# Reshaping a minibinder for the antitoxin ParD

The target is the bacterial antitoxin ParD.

Target sequence: MQTMNISLPDPLKEFVDGQIAEGRYSSASEYVRELIRADEQRKAQQALESALLEGLSSTETVLSDDDWKAIRAEAMSRLAARRQAS

Starting minibinder: SNNPHWKMLPPFVLAMADHLELFFEDRKGIPVTEKDVDTMLAIIREELSKLPDSASPEERLEKGKETVEIIKAELLSQ

The two are predicted to dock like this:
């Protein structure tokens, strides 16, 4: 767990304090964590939608059982690499 | 795995694999597993088999979006 200090303009700080006072969030740290998580999910969703659109612009082919085995192997390789980076 | 043929792989399958942990972060402390990947691929393969050869680009996009939601629902239920 690491900490960070953030300075906010008064109107933004008042907005955040209001969210906490209304009970939507228990602390400023919780609010920030939820914003970061939402931003990560939004970016991941946008990347997925871009990949879908890219696939639509390519020539569609029927995938064989060997093709699906290759896709699985690549997915496993990418998952393993992500875990080593984290 | 042969890099010269990557353009023939479905881009959305690889994008799903790249982003599975971000989509399922709510399972705190439980990383995406081989079983989760096998479940994802089985669902993708089943849903793609339902597309006719004549499916339009719009129909393919809609199937892809439906497939993402089915995978999310299945993996979150575990």
């Amino acid at each position: 767990m690491q900490t960070m200090n953030i300075s906010l303009p008064d109107p933004l700080k008042e907005f955040v304090d209001g969210q906490i006072a209304e009970g939507r969030y228990s602390s400023a740290s919780e609010y920030v964590r939820e914003l970061i998580r939402a931003d990560e999910q939004r970016k991941a969703q946008q990347a997925l939608e871009s990949a879908l659109l890219e696939g639509l612009s390519s020539t569609e082919t029927v995938l064989s059982d060997d093709d699906w085995k290759a896709i699985r192997a690549e997915a496993m390789s990418r998952l393993a690499a992500r875990r080593q980076a984290s | 795995s042969n890099n010269p043929h990557w353009k023939m792989l479905p881009p959305f399958v690889l994008a799903m694999a790249d982003h599975l942990e971000l989509f399922f972060e709510d399972r705190k402390g439980i990383p995406v597993t081989e079983k989760d990947v096998d479940t994802m691929l089985a669902i993708i393969r089943e849903e793609l088999s339902k597309l006719p050869d004549s499916a339009s680009p719009e129909e393919r996009l809609e199937k892809g979006k439906e497939t993402v939601e089915i995978i999310k629902a299945e993996l979150l239920s575990q």

No experiment stands behind the structures or binding outcomes described here; both are predictions.

## Helix 1 and the loop before it

Is the M16Y mutant's predicted binding stronger or weaker than the starting design's? Neither; it is about equal. Met16, on the binder's first helix, rests against the target's Leu48, and tyrosine does the same. The ring finds no new partner, which suggests that either side chain offers enough nonpolar surface here. The starting design remains the running best.

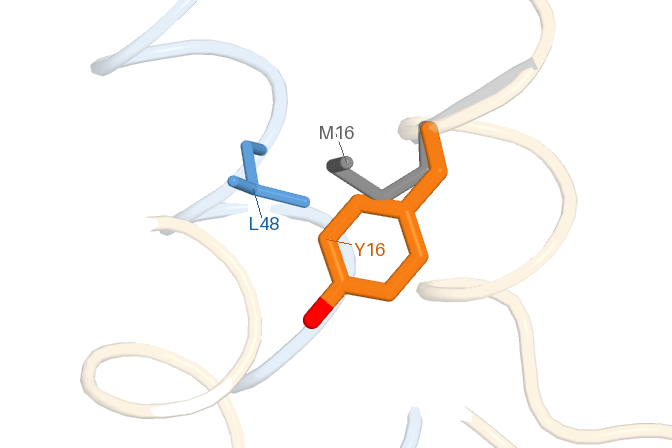
M16Y beside the target's Leu48, with the old side chain in gray, the new one in orange and the target residue in blue. Dashes in these pictures mark polar contacts in a single prediction; a bond that most other predictions lack is treated as absent in the text.

Does W6K improve recognition of the target? Yes, predicted recognition improves. Trp6, in the binder's N-terminal loop, leans on the target's Glu74, whereas lysine makes no lasting contact. The binder shifts: its Leu9 reaches the target's Ala70 and Glu74, and its Phe12 reaches the target's Gly55, while its Met16 and Ala17 lose their contacts. Trading a bulky ring for a flexible, water-loving side chain may let the neighboring residues settle better. W6K is carried forward.

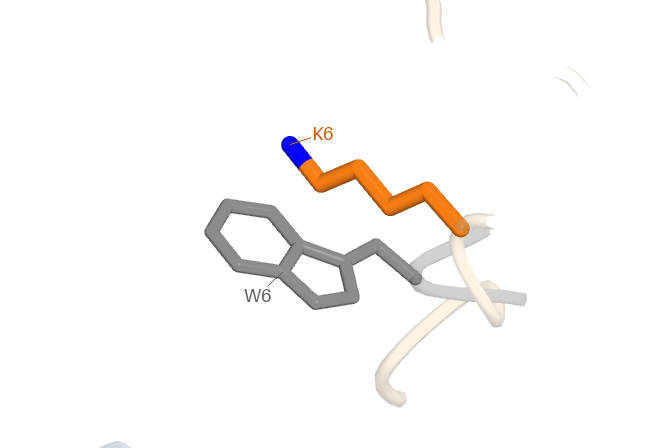
W6K, with the old binder laid onto the new pose and no target residue near enough to draw.

Would E25I/G64S hurt how this binder sticks? Yes, it is predicted to hurt badly. Glu25, on binder helix 1, lies against the target's Leu79 and forms a salt bridge with its Arg83. Isoleucine has no charge to offer, and in the shifted pose it meets the target's Arg37 instead. On binder helix 3, Ser64 presses on the target's Leu52, which glycine only grazes. The lost salt bridge is a plausible cause, but this mutant cannot separate the two mutations. Neither is kept.

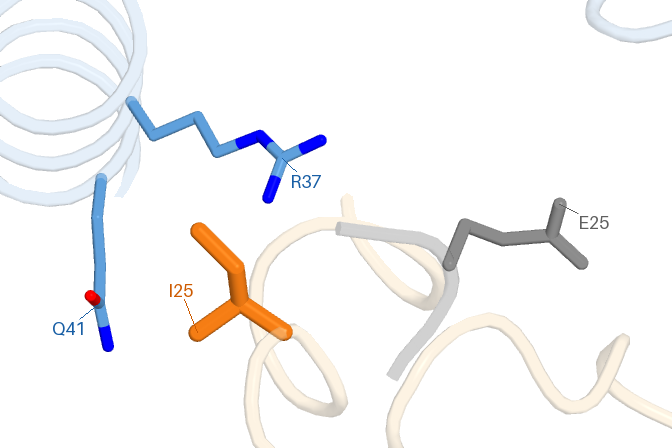
E25I with the target's Arg37 and Gln41, the old binder laid onto the new pose.

Does E25D raise binding? It doesn't; predicted binding drops. Aspartate keeps the negative charge at binder position 25 but is one carbon shorter, and it holds on to neither Leu79 nor Arg83 of the target. The pose shifts as well. Charge alone is evidently not enough, and the side chain probably needs glutamate's reach to deliver it. Glu25 stays.

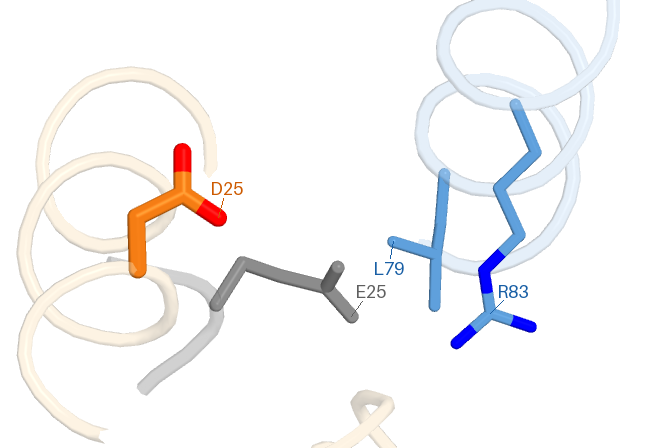
E25D with the target's Leu79 and Arg83.

## Charged positions on helices 2 and 3

What's the binding verdict on R45Y/K65D? Very unfavorable: predicted binding is far weaker. In the running best, Arg45 on binder helix 2 pairs with the target's Asp65 and lies against its Trp68, while Lys65 on binder helix 3 pairs with the target's Glu49. The mutations remove both positive charges and put an acid where it could repel that glutamate. The mutant cannot be placed reliably on the target, so its contacts are unknown, as is each mutation's share of the damage. Both are dropped.

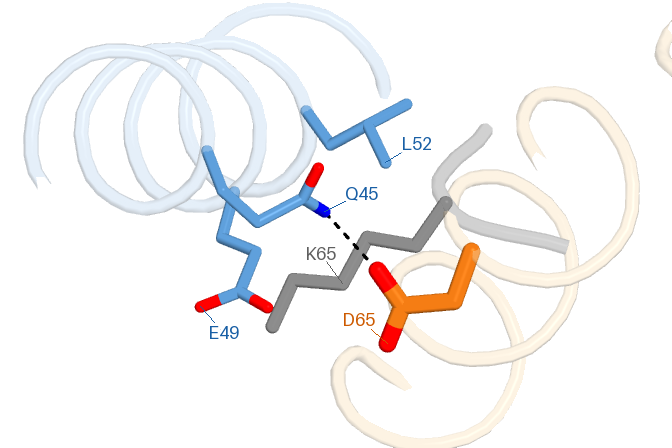
K65D with the target's Gln45, Glu49 and Leu52.

## Back to the loop and helix 1

Does K6V make binding stronger or weaker? Weaker, by prediction. Neither lysine nor valine at this binder loop position holds a steady target contact, so the effect looks indirect. The binder's Leu9 loses the target's Ala70 and Glu74, contacts that arrive with W6K, and its Pro11 leaves the target's Gly55. A branched, nonpolar valine may favor a less suitable loop shape. Lys6 stays.

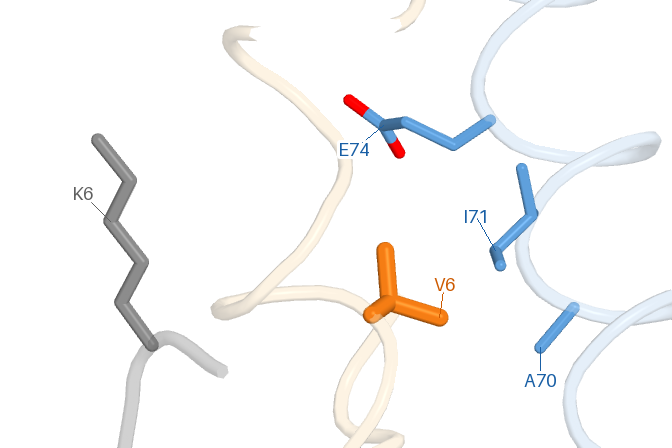
K6V with the target's Ala70, Ile71 and Glu74, the old binder laid onto the new pose.

Does E21F give better recognition of the target? Yes, modelled recognition improves. Glu21, on binder helix 1, touches the target's Leu79 and forms a salt bridge with its Arg82. Phenylalanine gives up the charge but spreads across the target's Ala75, Leu79 and Arg82, and its ring probably suits this largely nonpolar patch better. Meanwhile, the binder's Asp26 takes over the salt bridge, and its Arg27 reaches the target's Gln41. E21F joins W6K in the running best.

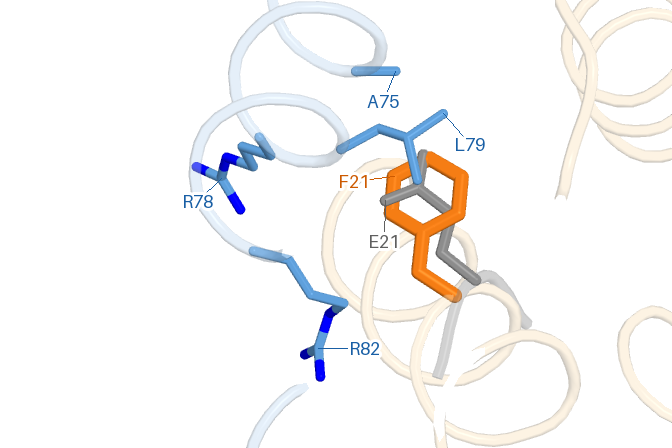
E21F with the target's Ala75, Arg78, Leu79 and Arg82.

## The nonpolar faces of helices 2 and 3

Would G64F/V68M hurt the binder's grip? Yes, it is predicted to. Both positions sit on binder helix 3. Where glycine only brushes the target's Leu52, Phe64 contacts its Leu52 and Leu56, but Met68 loses valine's hold on the target's Leu48. The pose shifts, and binder helix 1 loses contacts with the target's Ala51 and Gly55. The added bulk may push the binder out of place, though either mutation could be responsible. Neither is kept.

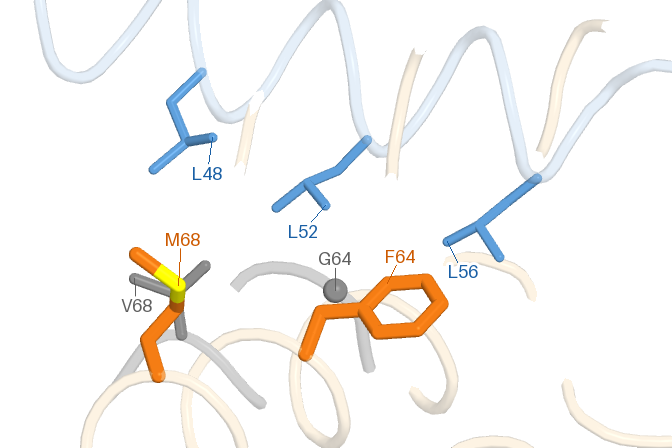
G64F/V68M with the target's Leu48, Leu52 and Leu56.

Which word fits the I44M mutant's binding, stronger or weaker? Neither; it is computed to be about equal. Ile44, on binder helix 2, sits against the target's Trp68, and so does methionine. The broad tryptophan ring seems to accept either nonpolar shape, and contacts gained elsewhere bring no clear benefit. Ile44 stays.

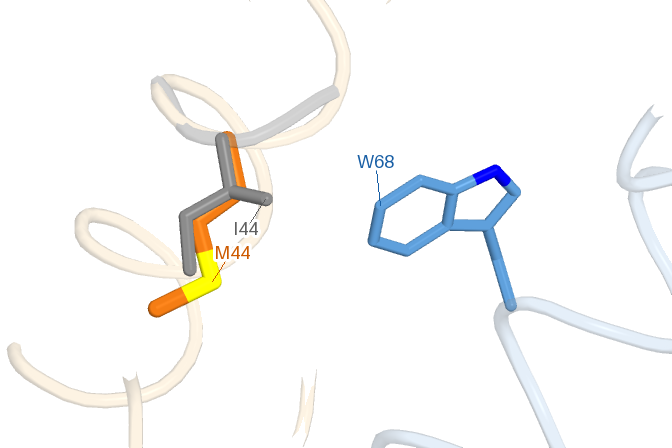
I44M beside the target's Trp68.

Does L41F improve recognition? No; predicted recognition is essentially unaffected. Leu41, on binder helix 2, touches the target's Ile71 and Arg72, and phenylalanine extends that footprint to Trp68 and Ala75. However, the binder's Glu25 slips off the target's Leu79, which may offset the gain. A wider footprint does not automatically make a better design, and L41F is set aside.

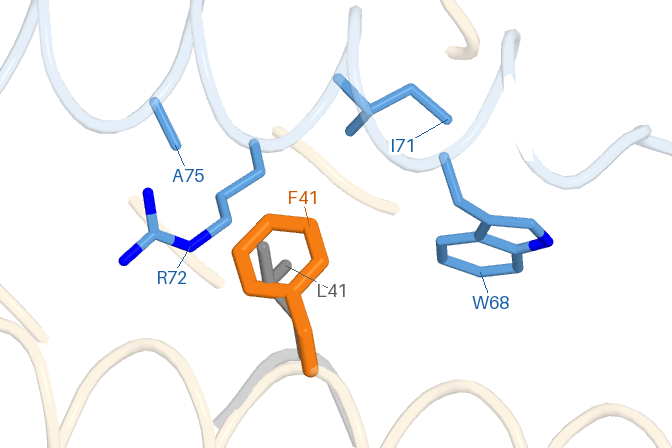
L41F with the target's Trp68, Ile71, Arg72 and Ala75.

## Near the target's Arg82 and Arg72

Would L22A hurt how the binder sticks? No, it is expected to have no real effect. Leu22, on binder helix 1, only skims the target's Ala44 and Arg82, and alanine still skims the arginine. Trimming the side chain costs little, presumably because it contributes little to the interface. The running best is unchanged.

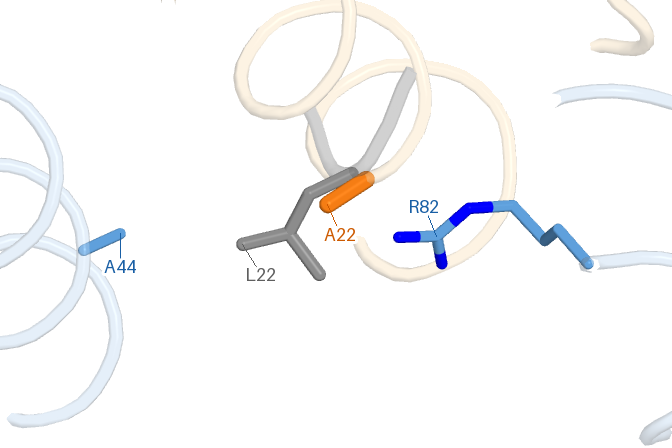
L22A with the target's Ala44 and Arg82.

Does E34Q raise binding? It doesn't; predicted binding is flat. Glu34, on binder helix 2, forms a salt bridge with the target's Arg72 and rests on its Met76. Glutamine, similar in shape but neutral, keeps only the methionine contact. The bridge may be dispensable because the binder's Asp38 also pairs with that arginine. Glu34 stays.

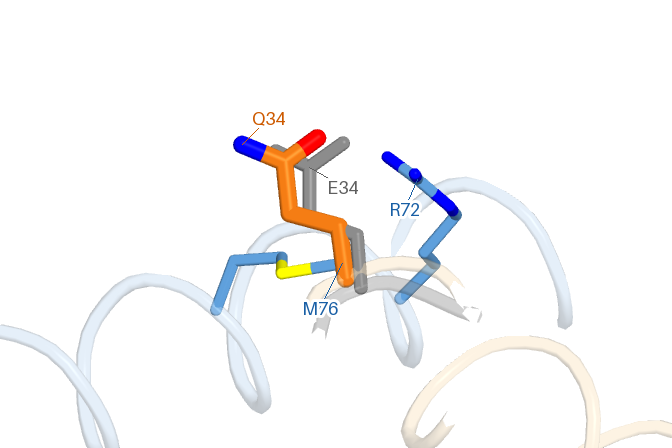
E34Q with the target's Arg72 and Met76.

## Around the target's Leu52 and Leu56

What's the verdict on F12R? Strongly unfavorable: modelled binding is far weaker. Phe12, on binder helix 1, nestles against the target's Leu52, Gly55 and Leu56, where glycine's lack of a side chain leaves room for a ring. Arginine abandons this patch for the target's Ala51 and Glu54, forming a salt bridge with the latter. The pose shifts, and the binder's Val13 loses the target's Trp68. The new charge pair apparently cannot repay the lost hydrophobic packing, so Phe12 stays.

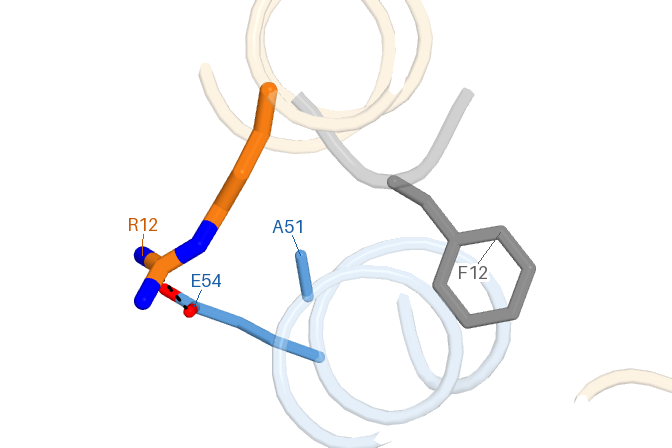
F12R with the target's Ala51 and Glu54, the old binder laid onto the new pose.

Is binding stronger or weaker with K7I/F12Y? Neither; the prediction is about equal. Binder loop position 7 makes no lasting target contact here as lysine or isoleucine. On helix 1, Tyr12 covers the target's Leu52, Gly55 and Leu56 just as phenylalanine does. Alongside F12R, this suggests that the patch welcomes an aromatic ring and tolerates an added hydroxyl. Neither mutation is carried forward.

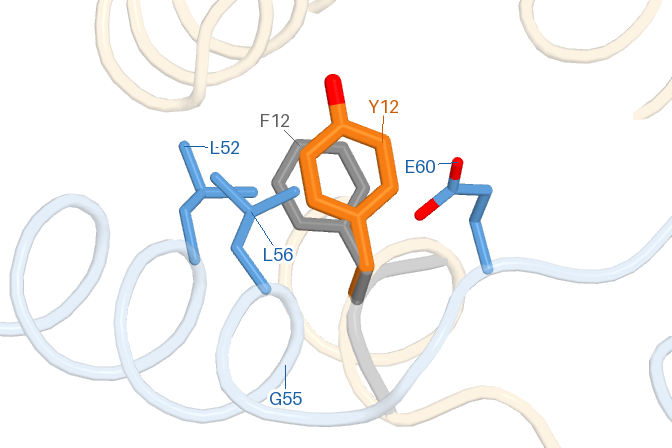
F12Y with the target's Leu52, Gly55, Leu56 and Glu60.

Does L61M help the binder recognize its target? No; computed recognition stays about the same. Leu61, on binder helix 3, meets the target's Glu49, Leu52 and Leu53. Methionine keeps both leucines and trades Glu49 for Leu56, which looks like an even exchange between similarly sized nonpolar side chains. Leu61 stays.

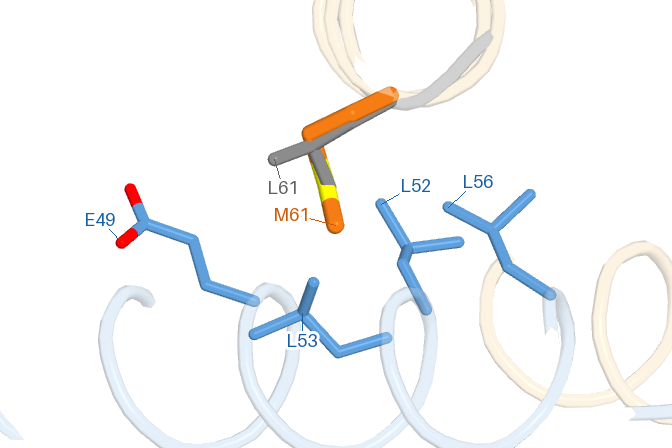
L61M with the target's Glu49, Leu52, Leu53 and Leu56.

## Helix 2 and the N-terminal loop

Would D38Y loosen the binder's hold? No, the prediction shows no real effect. Asp38, on binder helix 2, forms a salt bridge with the target's Arg72. Tyrosine hydrogen-bonds to that arginine instead and lies against both it and the target's Met76. The binder's Glu34 also loses its salt bridge, and its Glu25 leaves the target's Leu79. Gains and losses seem to cancel, and Asp38 stays.

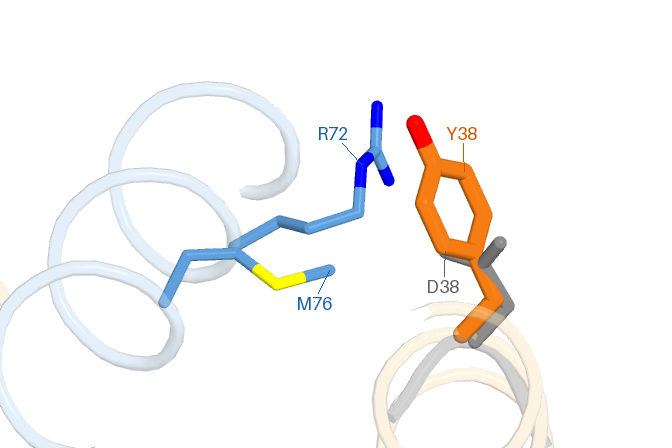
D38Y with the target's Arg72 and Met76.

What's the binding verdict on M8A/L9S? Favorable: predicted binding is stronger. In the binder's loop, Met8 has no steady partner and Leu9 touches the target's Ala70. After the change, Ala8 sits against the target's Leu63, and Ser9 hydrogen-bonds to the backbone of the target's Gly55. The binder's Leu14 and Ala15 also gain the target's Ile71 and Leu52, respectively, though its Pro11 and Leu41 give up some contact. Smaller side chains may let the loop tuck closer, but neither mutation can be credited alone. Both are kept.

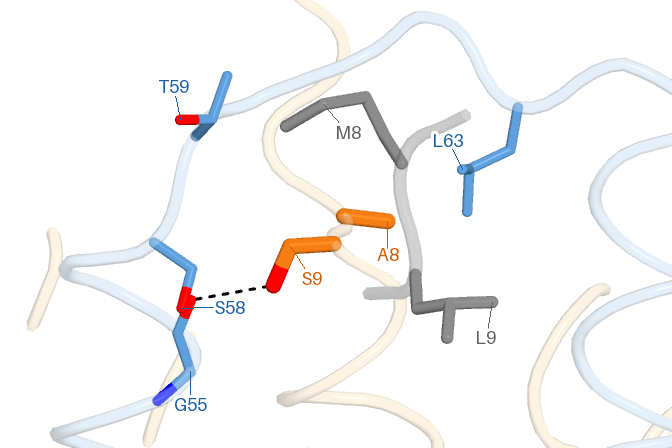
M8A/L9S with the target's Gly55, Ser58, Thr59 and Leu63, the old binder laid onto the new pose.

## The whole interface

The best design overall carries W6K/M8A/L9S/E21F. It is predicted to bind far better than the start, and its interface is modelled with confidence.

Its sequence: SNNPHKKASPPFVLAMADHLFLFFEDRKGIPVTEKDVDTMLAIIREELSKLPDSASPEERLEKGKETVEIIKAELLSQ

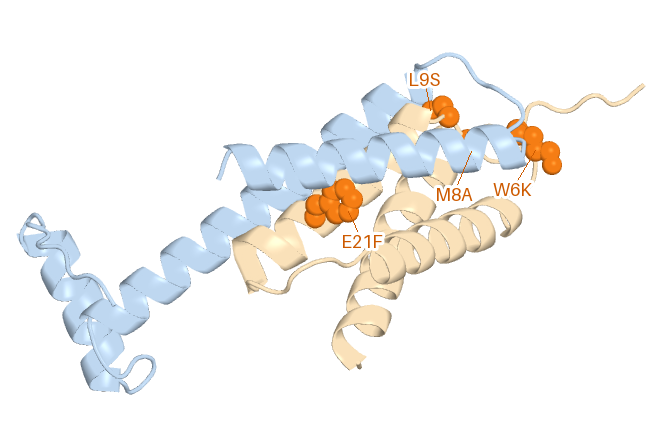
The final complex, with the target in pale blue, the binder in pale orange and the side chains changed by W6K/M8A/L9S/E21F as orange spheres.

The predictions favor a binder with aromatic anchors on helix 1: phenylalanine or tyrosine at position 12 for the target's Leu52, Gly55 and Leu56, and phenylalanine at 21 for its Ala75 and Leu79. Binder positions 41, 44 and 61 add nonpolar contact and accept some variation in shape. In the binder's loop, lysine is favored at 6, along with the small alanine and serine pair at 8 and 9.

Among the charges, the predictions favor a full-length glutamate at binder position 25 to reach the target's Arg83. They also favor keeping the binder's Arg45 and Lys65 opposite the target's Asp65 and Glu49, although those two are only tested together. The changes to avoid in the binder are arginine at 12, a shorter acid at 25, tryptophan or valine at 6, the combination E25I/G64S, extra bulk at 64 and 68 together, and the joint loss of positive charge at 45 and 65.